The target is a type-5 uracil-DNA glycosylase, a repair enzyme that removes uracil from DNA.

Target sequence: MTDKSSSLEVDNIRQETTTALGELTGEIITCRNCARLVEHRERIGEVKRKSYADWDYWAKPVPSYGDPLAPLMALGLAPAAHGGNRTGRVFTGDSSATFLVKAMHEAGLANQPLSEHRDDGLQYHGVYVCAAVRCVPPQDRPTPEEQRTCLPYLVREMQLLPNLRVVLALGQIAFQAALRALTEIAGRRLRAKFGHGEVFRFEPGLPMLAACYHPSPRNTNTGRLSMEQLVETLRMAKRLSEEELAVRTGRA

The site is a patch of helices and loops rich in arginine. R141 and P144 lie on one stretch, G171, Q172, I173 and Q176 on another, and R218, N219, T222 and R224 on a third.

The binder is a helical minibinder of 92 residues, with this starting sequence: MRKFNEEQKETLVSMIEFLLENKEWFADVESTKEVKELASNILDDYLATDSDPDKIELADLLVEALTLDAMMALIEDPSRENIEAFVEKMEQ

Folding the sequences together gives this model.
Amino acid sequence: MTDKSSSLEVDNIRQETTTALGELTGEIITCRNCARLVEHRERIGEVKRKSYADWDYWAKPVPSYGDPLAPLMALGLAPAAHGGNRTGRVFTGDSSATFLVKAMHEAGLANQPLSEHRDDGLQYHGVYVCAAVRCVPPQDRPTPEEQRTCLPYLVREMQLLPNLRVVLALGQIAFQAALRALTEIAGRRLRAKFGHGEVFRFEPGLPMLAACYHPSPRNTNTGRLSMEQLVETLRMAKRLSEEELAVRTGRA
Amino acid sequence: MRKFNEEQKETLVSMIEFLLENKEWFADVESTKEVKELASNILDDYLATDSDPDKIELADLLVEALTLDAMMALIEDPSRENIEAFVEKMEQ
Repeated sequence: MTDKSSSLEVDNIRQETTTALGELTGEIITCRNCARLVEHRERIGEVKRKSYADWDYWAKPVPSYGDPLAPLMALGLAPAAHGGNRTGRVFTGDSSATFLVKAMHEAGLANQPLSEHRDDGLQYHGVYVCAAVRCVPPQDRPTPEEQRTCLPYLVREMQLLPNLRVVLALGQIAFQAALRALTEIAGRRLRAKFGHGEVFRFEPGLPMLAACYHPSPRNTNTGRLSMEQLVETLRMAKRLSEEELAVRTGRA
Repeated sequence: MRKFNEEQKETLVSMIEFLLENKEWFADVESTKEVKELASNILDDYLATDSDPDKIELADLLVEALTLDAMMALIEDPSRENIEAFVEKMEQ
């Protein structure tokens, strides 16, 4: 029951999106706009953690990764010093990433539960994964100016993803970044207050914003965010994004 | 009896500075409960990759110490001296 004309159109859109995101990735990975972050990411790559002494650290801005036709974006704040800054792939190589990708797999958004290095076979389905700040910041604390400087990349990604319907923000600061990016796209101030499991709808044509506790050790070690809760939140976001995409393409 | 060593004091100051970098989110907060919830969420990002139990405990202590009045006072006077005075009050 597949319309051949529709299948070719999807293939063309996928190719066009992949090309545009590839060009943006090229800009991101060569970016040196934040001198403090450049110095820090490169120093971490030279010094290294003892357990990773044999790695050639990425030590560059960490690009997004995922499905170019995804209706769902999962957004974190920034790469980890020995995670994405080491591996060169968002949410790859640290404990928060391990927790998240296991949940992504159980929710049907990833082909495997492991996220250890760029060549490990990980593929996302129906989700596009980003960090709002692309360079590892000292002590995980990007300044407001660094966040503002990096924000245009997030705005461009949101605009380039043709099927984007839901942004799931992982933590308060990622939520603020998503809200700023959506405010830029909308051309008017948007307001929403972070709460785990909350969903905010804005005007037609904008993605909805959903929120989840960050899978940090503070939340996961204390049970404030369990694997079950994270999977349920991911399933909710996935379902919502698919439902919203179906509304755009068809009529109830 | 609770005294913070110098490293702990610097960590608490750094956490408060991070909250103050995000002060715009406190503009519509109207209760101590809301202050604690928002601060806790922001400090989750401060500790996004940090599993150090001492730092996790310091974040919890800071959240417990933050009232609406305290947070608004820190926003009004974000000087290092005022932040350090707040940390010293936490030692009580």

All structures and binding effects here are computed, and would need experiments to confirm them. Each trial makes replacements in the parent, the best design so far, and is compared with it.

## Trial 1: positions 44 and 49

D44→W/T49→S: a better binder, by prediction. In the binder's second helix, D44 forms salt bridges with the target's R218 and R224 and a hydrogen bond to N219. Tryptophan instead packs against all three, plus T222. In the following loop, S49 keeps threonine's hydrogen bond to target D140 but loses its contact with A80.

Arginine offers flat and greasy surfaces as well as charge, so a broad ring may suit this spot, though the two effects cannot be separated. Both replacements carry forward.

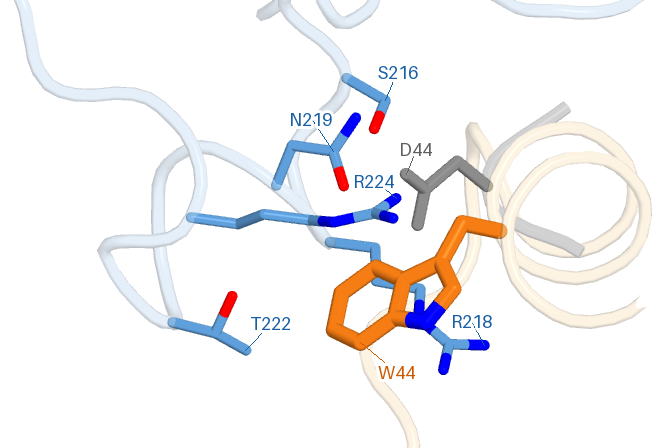
D44→W beside target S216, R218, N219, T222 and R224, with the old side chain gray, the new one orange and target residues blue. Here and below, any dashes link polar atoms that lie close in one sampled model; the text follows the consensus of the predictions, so the two can differ.

## Trial 2: positions 22 and 56

The predicted interaction between the target and the N22→V/I56→T variant is essentially unaffected. The binder's loop residue N22 gives up a hydrogen bond to target Q176, and valine only grazes P144. In the third helix, position 56 trades packing against target R218 for a hydrogen bond to it. Gains and losses may cancel, and the parent stays.

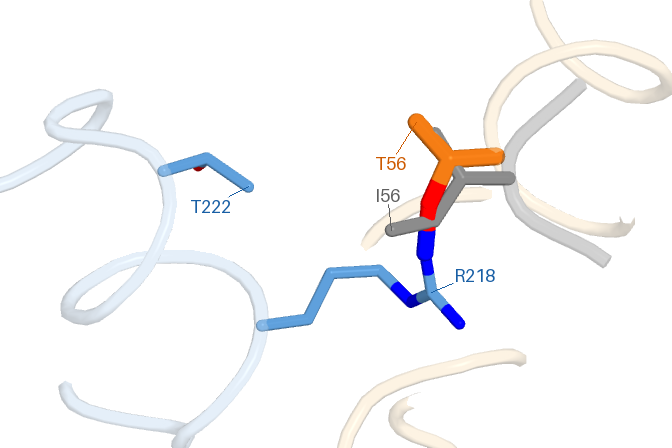
I56→T with target R218 and T222.

## Trial 3: positions 41 and 47

Against the target, the N41→L/L47→M form is predicted to perform far worse than the parent. In the second helix, N41 rests against target Q172 and F194 and hydrogen-bonds to R224, while L47 only brushes R218. The variant cannot be placed reliably, so its contacts are unknown. Leucine cannot make asparagine's hydrogen bond, which is a plausible cause, but methionine may share the blame. Neither is kept.

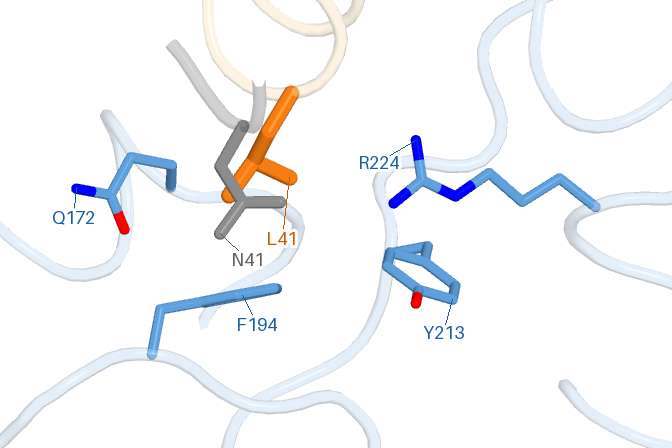
N41→L among target Q172, F194, Y213 and R224.

## Trial 4: positions 18 and 46

F18→W/Y46→V: a better binder in the model. In the first helix, F18 packs against target R141 and I173, whereas tryptophan lies against R141 and P142. In the second, Y46 also leans on R141, but the smaller valine only skims D140, S216 and P217.

The binder shifts on the target, and its D60 gains a salt bridge to R218. One large ring at R141 may fit better than two, although the movement makes any single cause uncertain. This becomes the parent.

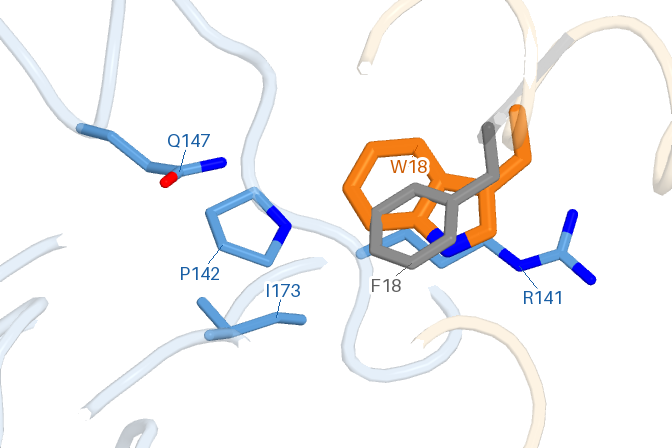
F18→W near target R141, P142, Q147 and I173.

## Trial 5: positions 44 and 46

The modelled interaction between the target and the W44→D/V46→Y variant suffers. Both replacements restore starting residues. In the parent, W44 packs on target R218 and its backbone hydrogen-bonds to S216. Aspartate recovers the salt bridges to R218 and R224 and the bond to N219, and tyrosine returns to R141.

Elsewhere, the binder's W25 loses its packing on target Q172 and I173. Restored charge pairs apparently do not make up for what is given away, so W44 and V46 remain.

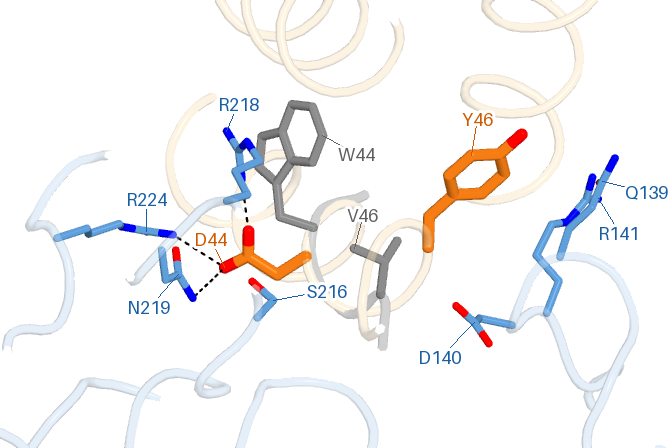
W44→D/V46→Y with target Q139, D140, R141, S216, R218, N219 and R224.

## Trial 6: position 47

Against the target, the L47→F form is expected to perform worse than the parent. L47, in the second helix, now packs against target A80 and D140, with a backbone hydrogen bond to D140. Phenylalanine still touches D140 and reaches L77 and A78, but loses A80 and the hydrogen bond. The rigid ring may be too bulky to let the backbone settle, and leucine stays.

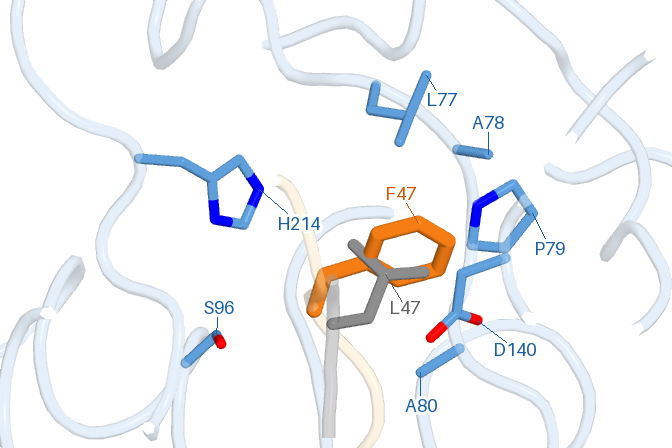
L47→F among target L77, A78, P79, A80, S96, D140 and H214.

## Trial 7: position 56

I56→H: a better predicted binder. From the third helix, isoleucine can only pack against target R218. Histidine both packs and hydrogen-bonds there, while binder N22 gains a hydrogen bond to Q147 and binder D28 a salt bridge to R189. Threonine offered the bond without the packing, so a polar ring that does both jobs may explain the gain. H56 carries forward.

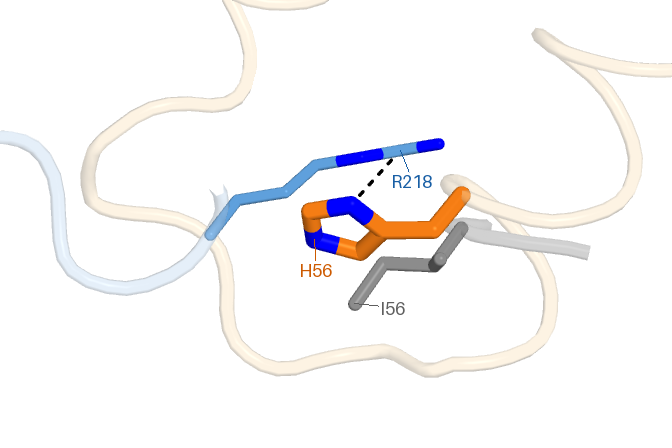
I56→H beside target R218.

## Trial 8: positions 21 and 25

The computed interaction between the target and the E21→S/W25→F variant suffers badly. At the end of the first helix, serine touches target P144 just as glutamate does. In the next loop, phenylalanine keeps tryptophan's contacts with I173 and Q176 and adds Q172.

These local contacts do not explain the drop. Nearby, however, binder N22 loses its bond to Q147, and binder D28 lets go of R189 and K193, suggesting that the loop sits differently. The parent is retained.

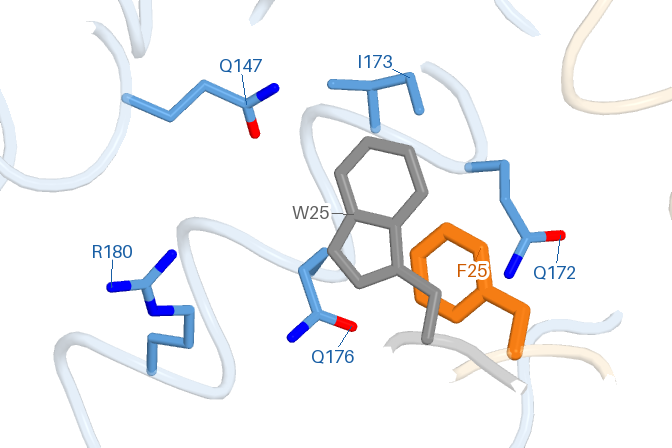
W25→F with target Q147, Q172, I173, Q176 and R180.

## Trial 9: positions 21 and 75

Against the target, the E21→S/I75→L form is predicted to perform better than the parent. Position 21 again keeps its contact with target P144, and position 75, in the fourth helix, makes no lasting target contact with either side chain. The contacts leave the gain unexplained. Still, serine is tolerated here, which points to W25→F as the likely problem in the previous trial. S21 and L75 are both kept.

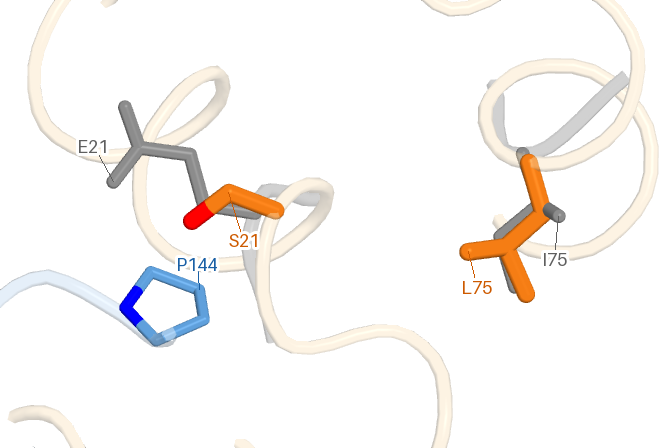
E21→S/I75→L, with target P144 drawn.

## Trial 10: positions 40 and 54

S40→E/D54→E: no real change in predicted binding. In the second helix, S40 hardly reaches target R224, while the longer glutamate forms a salt bridge with it. Position 54, in the third helix, stays clear of the target either way. The new charge pair may only repay the cost of shedding water, and the parent stands.

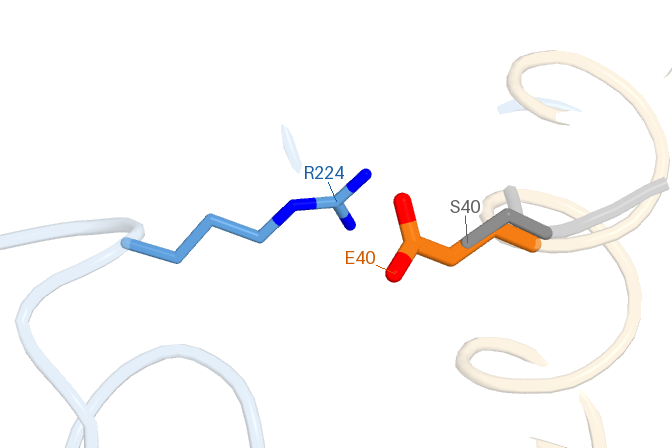
S40→E beside target R224.

## Trial 11: positions 45 and 55

The predicted interaction between the target and the D45→V/K55→R variant suffers severely. In the second helix, D45 nestles against target G171 and I173 and hydrogen-bonds to the backbone of Q172 and I173. K55, in the third helix, merely grazes Q139. No dependable binding position emerges for the variant. D45 has more to lose, but this pair alone cannot assign blame, and neither replacement is kept.

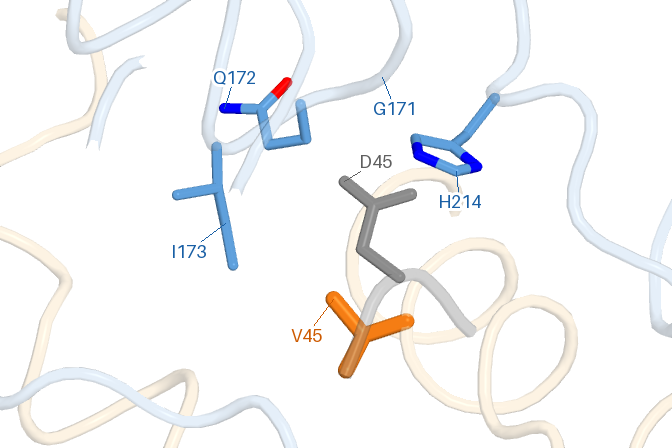
D45→V near target G171, Q172, I173 and H214.

## Trial 12: position 45

Against the target, the D45→V form performs far worse than the parent in the model. This replacement alone is enough to leave the binder without a reliable placement. Aspartate's carboxylate is well suited to the backbone NH groups at the start of a helix, as at target Q172 and I173. Valine cannot accept those hydrogen bonds and probably removes an anchor. D45 stays.

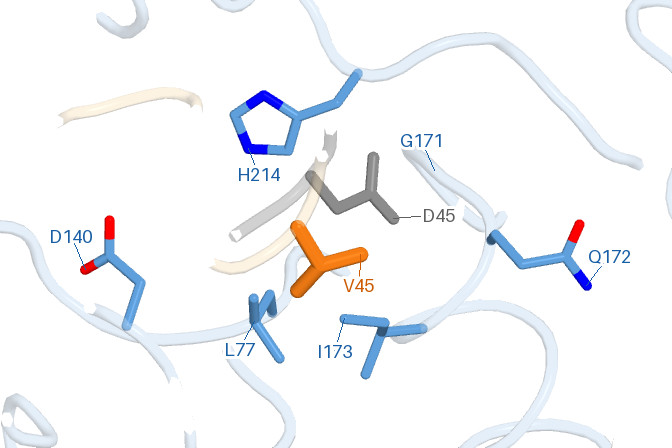
D45→V laid onto the parent's pose, with target L77, D140, G171, Q172, I173 and H214.

## Trial 13: positions 42 and 45

I42→K/D45→Y: a far worse binder, as computed. I42, a helical turn from D45, packs on target Q172 and I173. Lysine brings charge to that snug contact, and tyrosine puts a bulky ring in place of the small carboxylate. The variant's position is too uncertain to read contacts from. Losing D45 could suffice, though lysine may contribute, and both are discarded.

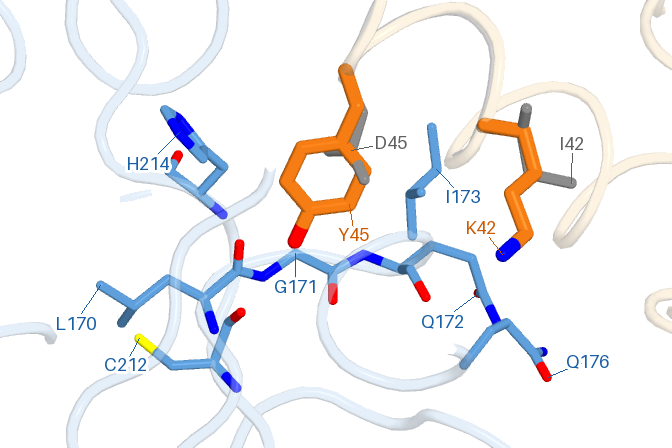
I42→K/D45→Y laid onto the parent's pose, with target L170, G171, Q172, I173, Q176, C212 and H214.

## Trial 14: positions 40 and 45

The modelled interaction between the target and the S40→E/D45→V variant suffers heavily. Once again, no convincing complex forms. Glutamate at binder position 40 could reach target R224 earlier, but it does not appear to compensate for losing D45's hydrogen bonds to the target backbone. The parent is unchanged.

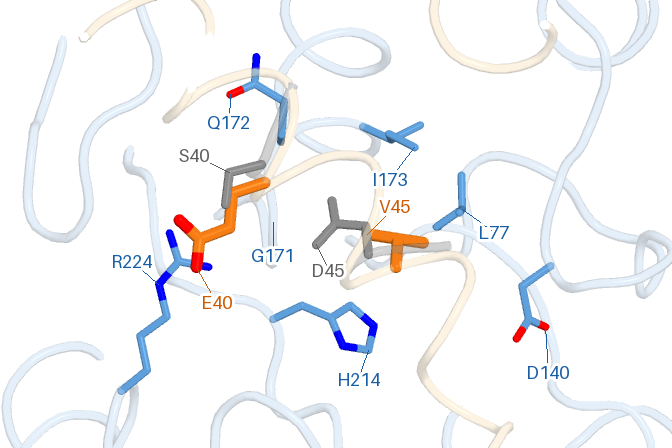
S40→E/D45→V with target L77, D140, G171, Q172, I173, H214 and R224.

## The best design

The best design comes from trial 9 and carries F18→W/E21→S/D44→W/Y46→V/T49→S/I56→H/I75→L. It is predicted to bind far better than the starting design, with a confidently modelled interface.

Final sequence: MRKFNEEQKETLVSMIEWLLSNKEWFADVESTKEVKELASNILWDVLASDSDPDKHELADLLVEALTLDAMMALLEDPSRENIEAFVEKMEQ

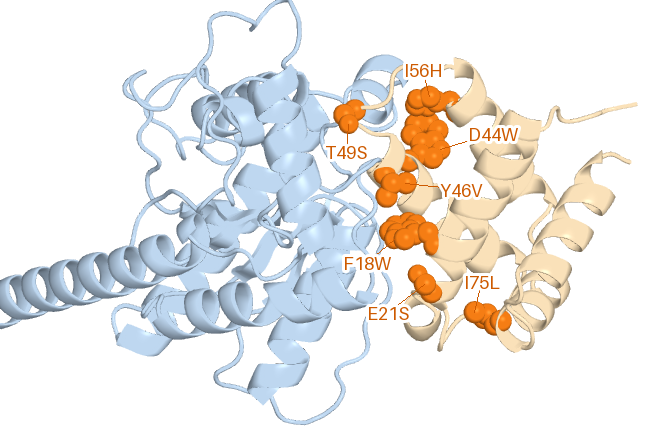
The whole final complex, with the target pale blue, the binder pale orange and side chains that differ from the start as orange spheres.

## What this target wants

Above all, the predictions favor aspartate at binder position 45, bonded to the backbone of target Q172 and I173. Around it, they support keeping a polar N41 toward R224 and a hydrophobic I42 and large W25 against I173, though these were only changed in pairs.

At the target's arginines, the predictions favor rings: H56 on R218 and, with less direct evidence, W44 across R218 and R224 and W18 on R141, accompanied by a small V46. Acidic E24, D28 and D60 supply salt bridges to R180, R189, R191 and R218.

They argue against replacing D45 with valine or tyrosine, enlarging L47 to phenylalanine and, probably, shrinking W25. Nor does an extra salt bridge guarantee better predicted binding, even on a site so rich in arginine.